User: How can a nanobody grip a helical surface where many glutamates surround a few aromatic and aliphatic side chains? The target is the flagellar protein FliT, from a bioreactor metagenome.

Target sequence: MKVEEIERLRYFLQEFREKTIEIINLLENEEYDKMDEALSEREEIINSIREINTENDIFKGLCVNLKIIPLEQKLNSMLNLKKVEIQQELNKINNKTSANKNYNKAFSVDSLYLSKKV

Starting nanobody: QVQLVESGGGSVQAGGSLRLSCAASGKTSKIKAMGWFRQAPGKEREGVAALILGAGLTYYADSVKGRFTVSLDNAKNTVYLQMNSLKPEDTALYYCAAATRASDRVLTASTYDYWGQGTQVTVSA

Predicted starting complex, target first:
Amino acid sequence: MKVEEIERLRYFLQEFREKTIEIINLLENEEYDKMDEALSEREEIINSIREINTENDIFKGLCVNLKIIPLEQKLNSMLNLKKVEIQQELNKINNKTSANKNYNKAFSVDSLYLSKKV
Amino acid sequence: QVQLVESGGGSVQAGGSLRLSCAASGKTSKIKAMGWFRQAPGKEREGVAALILGAGLTYYADSVKGRFTVSLDNAKNTVYLQMNSLKPEDTALYYCAAATRASDRVLTASTYDYWGQGTQVTVSA
């Protein structure tokens, strides 16, 4: 087990956390035009994490220390709320009164699972 | 938004040493990594050495490990490349580059957003 690889993993998990907070702020401020670049940068960080060869216990410990899972849950909840809000506005424009949302397309939880599959 | 100026190139005989400098100016607070690349005539540009600024992590191409050292002077926003035990194969135009996104692929040119003009290093047999 190499200390250098643990420090690399810690650094990129910290960057992942910071980028996720940035995306949450973009959503709260409705700055949707900045979302594509922020999501692309976050995906690059995920790819960097996948390339770091560490033991699963070390990875889990760092994720707990950095509170990665609660932050992902917050982002996923906000994305779901924004999808519902947008659908309701579209329904008003089209005079539709019902909306049925499929939540399974949330990509924030999928990003964390993809990191774990490496 | 970010300007990079290289210096320290020149001619040396094999076995000699050179120290390259890259001074960054402009919106330097956004820089996540700085790297050195080189391009010999008729060859593709290749990554040589790089540093992730926030963690002090260094990366080297296999061909330069043990001979080259990348370092940072935070106070001057300047990255150095100390090149020891130089070989004729090290002859190239050396470029400094800066990235504003976090990535582990710091020896890959597509990672970098800003580039210097380059400084020539020539190593005679």

Model: It has to cover nonpolar groups while accommodating the charges beside them. Every structure and outcome here is a model's prediction, with nothing measured at the bench. Numbering runs sequentially along each chain, with no antibody scheme. Substitutions are always in the binder, and each design is compared with the reference, the best so far.

User: What does G54N+L57H+Y59T+R105Y do? G54 grazes target Y11, L57 rests on target R8, Y59 brushes target R8 and F12, and R105 pairs with target E44.

Model: It is predicted to impair binding greatly. No reliable complex emerges, so no single substitution can be blamed.

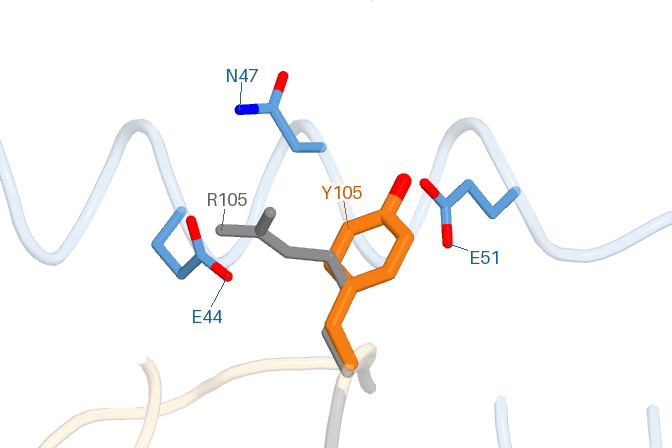
R105Y overlaid on the earlier pose, with the old side chain gray, the new orange, and target E44, N47 and E51 blue. Each close-up shows one of several predicted models, with close polar atoms joined by dashes; the description keeps to bonds found in a majority of the models.

User: And G54K+T58H+D104Q? G54 skims target Y11, and T58 has no steady partner. D104 pairs with target R8, touches F12 and S48, and lies near E51.

Model: This design is more likely to bind, by the model, and becomes the reference. In CDR2, K54 meets target Y11 and forms a salt bridge with E18, H58 grazes target R8, and Y59 gains a hydrogen bond to that arginine. In CDR3, Q104 loses the salt bridge but reaches target I52. The new charge pair and less repulsion from target E51 may both help.

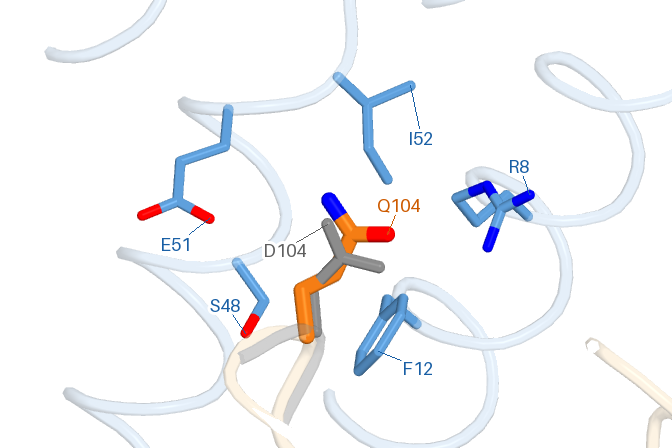
D104Q among target R8, F12, S48, E51 and I52.

User: What about I52M+K54Y+L57N+S103E? Binder I52 covers target Y11 and F12, K54 and L57 span target E18, Y11 and R8, and S103 hydrogen-bonds to target E44.

Model: Binding becomes far less likely, and the model finds no dependable pose. Removing a positive charge and adding a negative one may suit this acidic surface poorly.

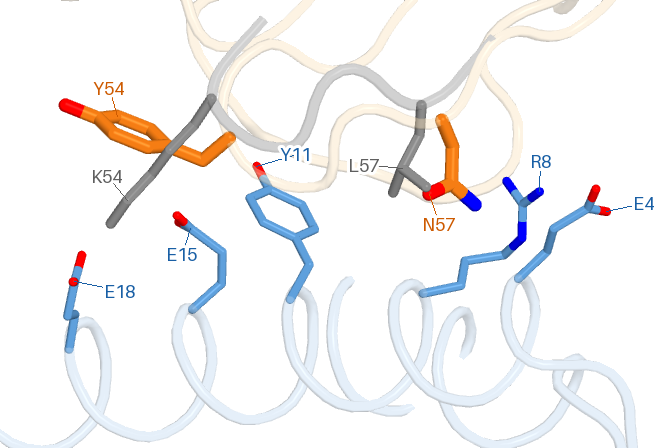
K54Y and L57N overlaid on the earlier pose, near target R8, Y11 and E18.

User: L57V+S103R+R105N? The old residues contact target R8, E44 and, in this reference, E51, respectively.

Model: Together they are predicted to impair binding severely. Without a credible arrangement, the cause stays open.

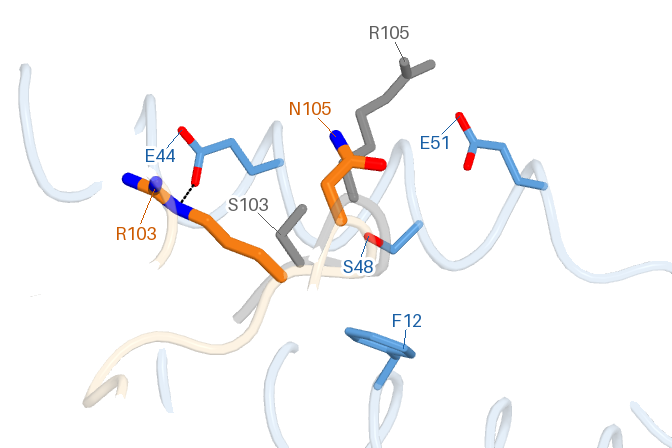
S103R and R105N with target F12, E44, S48 and E51.

User: How does I52P fare, replacing the CDR2 isoleucine on target Y11 and F12?

Model: By the model, it is much less likely to bind. Proline keeps target Y11 but loses F12, and contacts elsewhere with target Y11, E44 and I45 disappear. It probably lacks the reach and may distort the backbone.

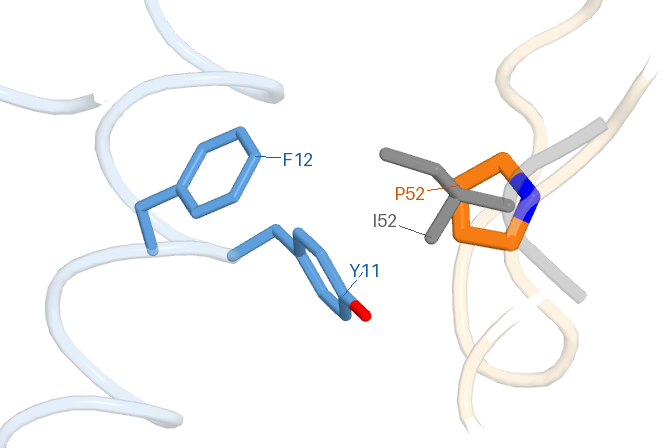
I52P beside target Y11 and F12.

User: And Q104I? The glutamine lies against target R8, F12, S48 and I52.

Model: The substitution is predicted to improve binding and is carried forward. I104 exchanges target R8 for E51 and keeps the rest, including a backbone hydrogen bond to S48, while binder L57 leaves target Y11. A nonpolar side chain plausibly suits target F12 and I52 better.

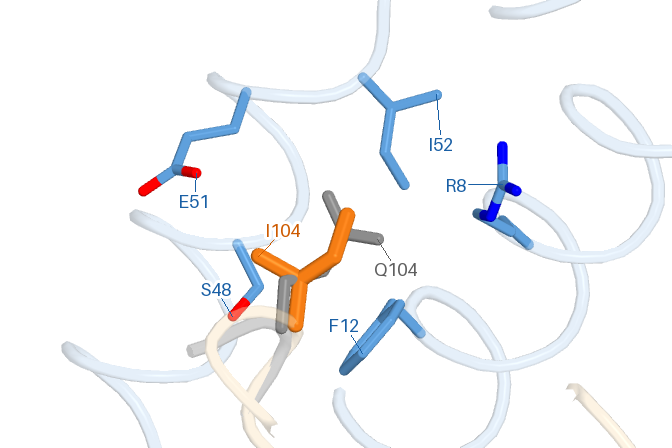
Q104I amid target R8, F12, S48, E51 and I52.

User: What of A102L+S103A+I104G? A102 nestles against target F12, E15 and I45, S103 bonds to target E44, and I104 fills the patch just described.

Model: The model rates binding far less likely and cannot place the nanobody reliably. Leucine may crowd a tight spot while glycine leaves a gap.

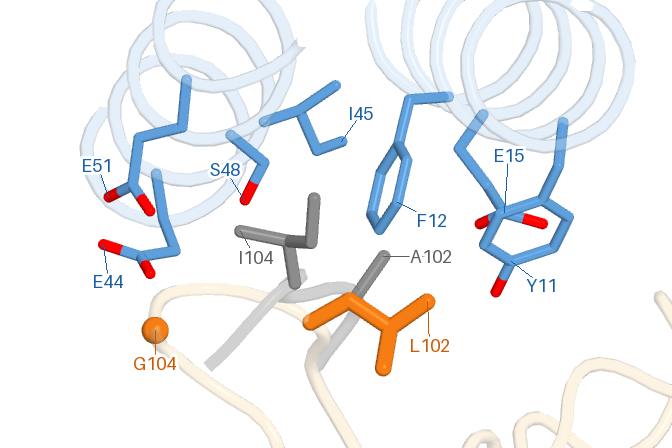
A102L and I104G overlaid on the earlier pose, near target F12, E15, I45 and S48.

User: K32R+L57N+S103G? K32, in CDR1, pairs with target E15, and the others touch target R8 and E44.

Model: Predicted binding is greatly impaired. No trustworthy pose shows which substitution matters.

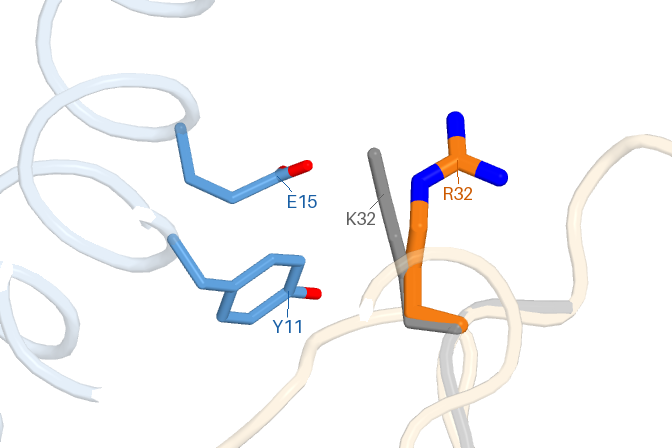
K32R overlaid on the earlier pose, beside target Y11 and E15.

User: How about L57V+S103T+I104V, at the contacts with target R8, E44 and the F12 patch?

Model: This design is much less likely to bind, by the model. It touches the same target residues, with T103 hydrogen-bonding to target S48 instead of E44. The contacts do not explain so large a drop.

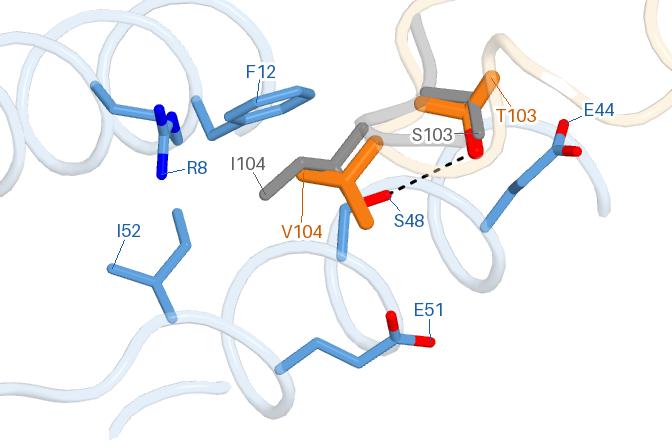
I104V and S103T near target F12, E44, S48 and I52.

User: And L57I alone, where leucine leans on target R8?

Model: Predicted binding is about unchanged. Isoleucine makes the same contact, and the reference keeps leucine.

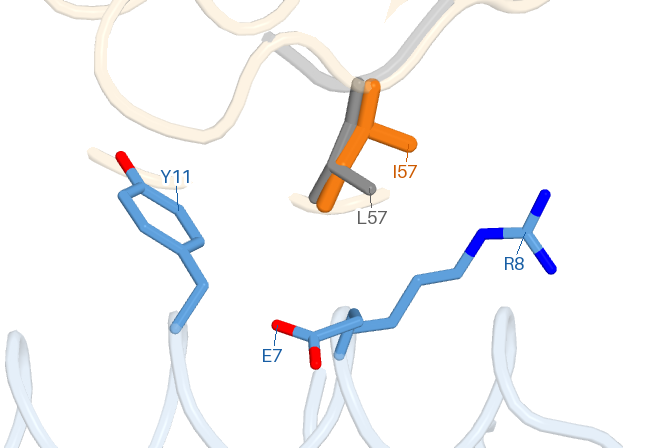
L57I beside target E7, R8 and Y11.

User: What happens with A55V+S103Y+I104D+R105H? These positions meet target Y11, E44, the F12 patch and E51, respectively.

Model: The combination is predicted to impair binding sharply, leaving no convincing complex. One possible contributor is the return of a negative charge near target E51, just as its arginine partner goes.

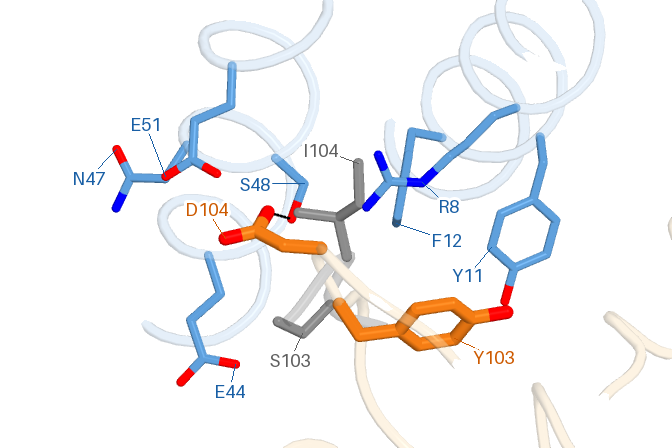
I104D and S103Y with target R8, F12, E44, S48 and E51.

User: H58T? The histidine has no steady contact in this reference.

Model: The model finds binding about as likely as before, so H58 stays. Threonine only brushes target R8, consistent with a peripheral position.

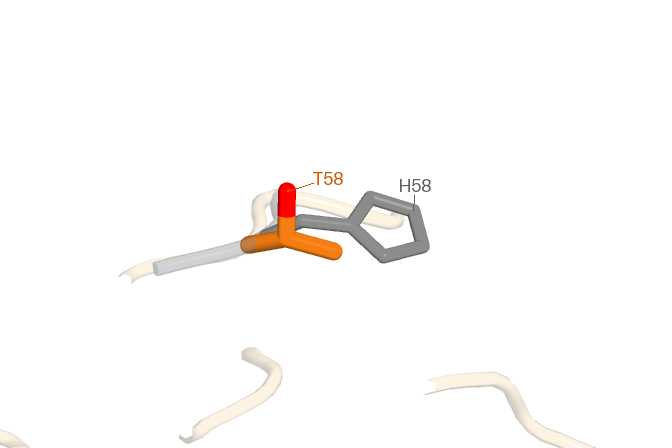
H58T, with no target residue near enough to draw.

User: What about I52Y, at the binder's contact with target Y11 and F12?

Model: It is predicted to impair binding. Tyrosine touches both rings, but neighbouring contacts rearrange: some appear, while K54 loses target Y11, A102 loses target I45, and S103 loses its bond to target E44. Proline caused those losses too, suggesting that isoleucine's shape matters.

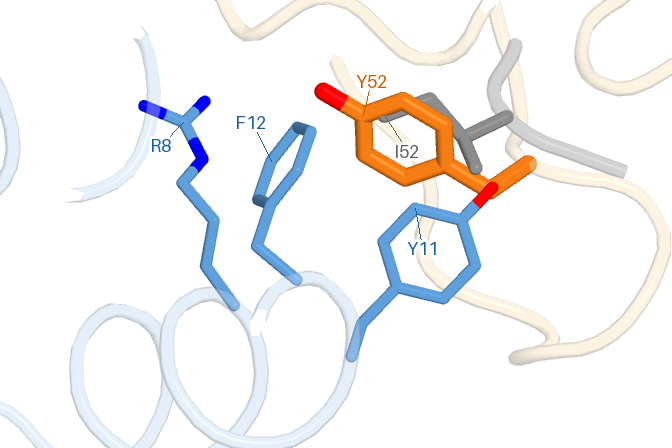
I52Y with target R8, Y11 and F12.

User: And S29D+K30S+A33S+A99Y? None of these residues steadily touches FliT.

Model: Binding is more likely, by the model, and all four enter the reference. The CDR1 substitutions still make no steady contact, but Y99 in CDR3 lies against target E44 and hydrogen-bonds to it. R101 gains salt bridges with target E37 and E44, and L57 regains target Y11, although binder K54, A102 and S103 give up contacts. Tyrosine may organize this acidic edge, but its share is not isolated here.

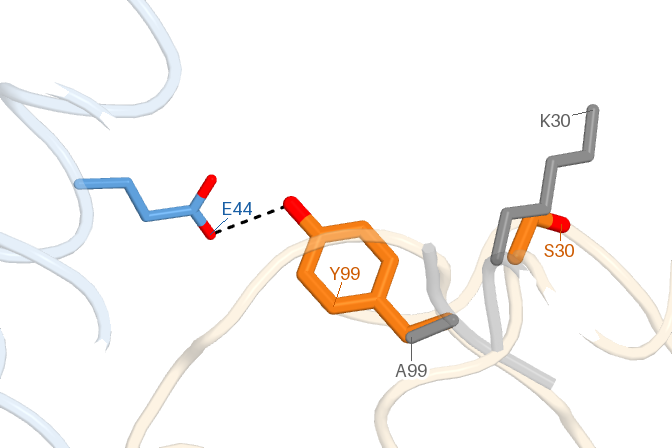
A99Y and K30S with target E44.

User: What does Y99F do to that hydrogen-bonded contact with target E44?

Model: It is predicted to impair binding. Phenylalanine scarcely reaches the glutamate, R101 loses a hydrogen bond to target S40, and A102 leaves target Y11. Only the hydroxyl is removed, so it probably anchors this arrangement.

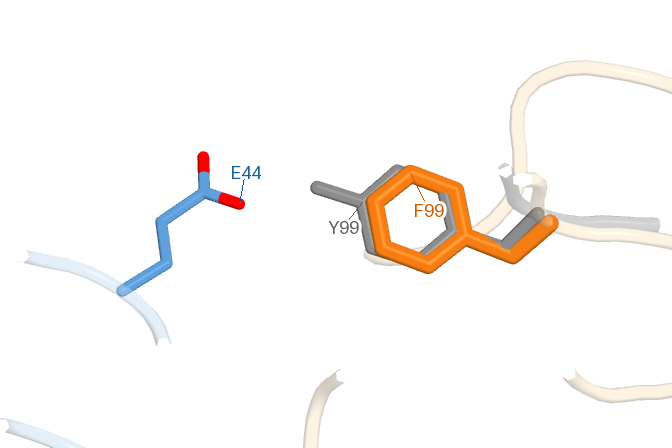
Y99F beside target E44.

User: H58T+Y99N+I104G? H58 now grazes target R8, Y99 holds target E44, and I104 covers the F12 patch.

Model: The model makes this design less likely to bind. T58 gains a backbone hydrogen bond with target R8, and some earlier contacts return, but N99 has no steady partner and R101 loses its salt bridges. G104 retains only the backbone bond to target S48. Both shorter side chains at 99 and 104 probably cost useful contact.

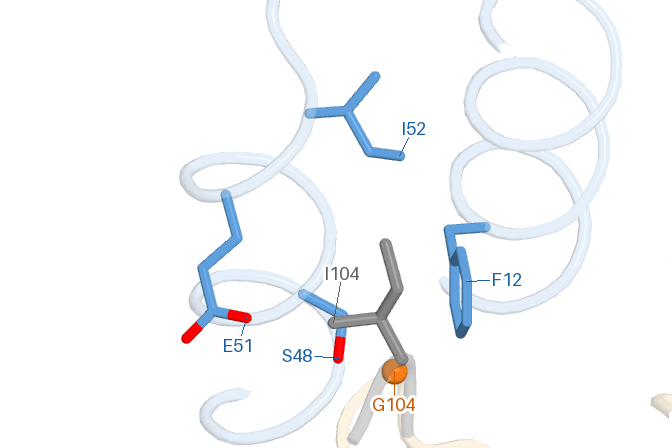
I104G among target F12, S48, E51 and I52.

User: How about L57I+R101S+S103Y? L57 touches target R8 and Y11, R101 engages target E37, S40, E41 and E44, and S103 skims target F12, E44 and S48.

Model: Predicted binding is heavily impaired, with no settled pose. L57I alone was neutral earlier, so suspicion falls on the lost arginine or the bulky tyrosine.

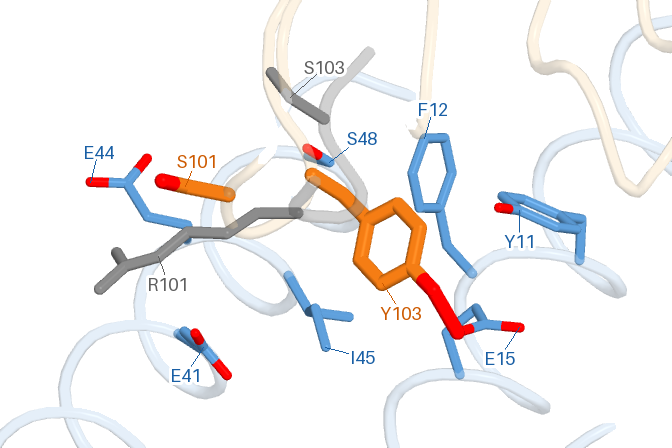
S103Y and R101S near target F12, E41, E44 and S48.

User: And Y99R+R101L+S103G+I104R? The first three face target E44 and its surroundings, while I104 sits on the F12 patch.

Model: By the model, binding is far less likely, and no placement is reliable. The substitutions may dismantle the polar network while pushing charge onto a nonpolar patch.

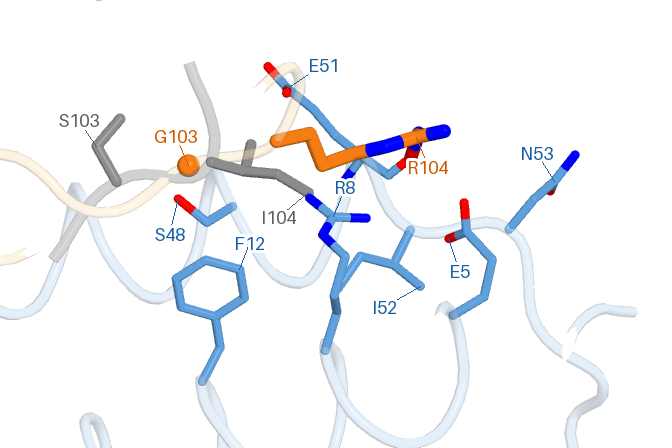
I104R and S103G near target R8, F12, S48, E51 and I52.

User: Which design comes out best?

Model: The one carrying S29D+K30S+A33S+G54K+T58H+A99Y+D104I. It has a confidently modelled interface and is predicted to be far more likely to bind than the start.

Final sequence: QVQLVESGGGSVQAGGSLRLSCAASGKTDSIKSMGWFRQAPGKEREGVAALILKAGLHYYADSVKGRFTVSLDNAKNTVYLQMNSLKPEDTALYYCAAYTRASIRVLTASTYDYWGQGTQVTVSA

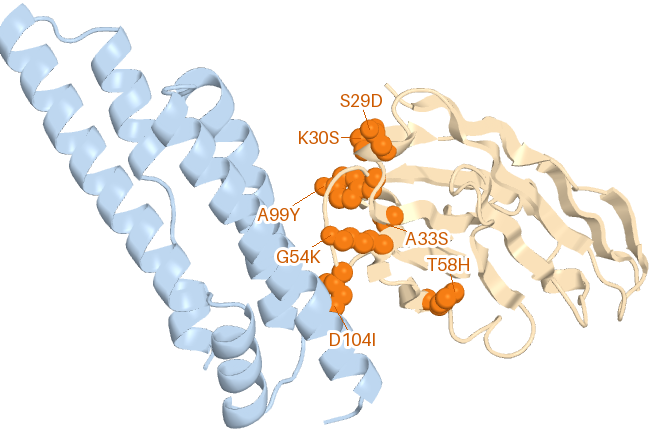
The final complex, with FliT pale blue, the nanobody pale orange, and side chains that differ from the start as orange spheres.

User: So what does this target want from a binder?

Model: The predictions favor a closely fitted nonpolar centre: binder I52 on target Y11 and F12, I104 on target F12 and I52, small alanines at binder 55 and 102, and leucine or isoleucine at 57 against target R8. Around it, they favor positive side chains facing glutamates: K32 with target E15, K54 with target E18, R101 with target E37 and E44, and R105 with target E51. Binder Y59 and Y99 add hydrogen bonds to target R8 and E44.

Single substitutions best support binder I52, Y99 and I104, while most other preferences are inferred from contacts and combined changes. The predictions disfavor proline or tyrosine at binder 52, losing the hydroxyl at 99, and combinations that strip away charge partners or put bulky or acidic side chains at 102 and 103.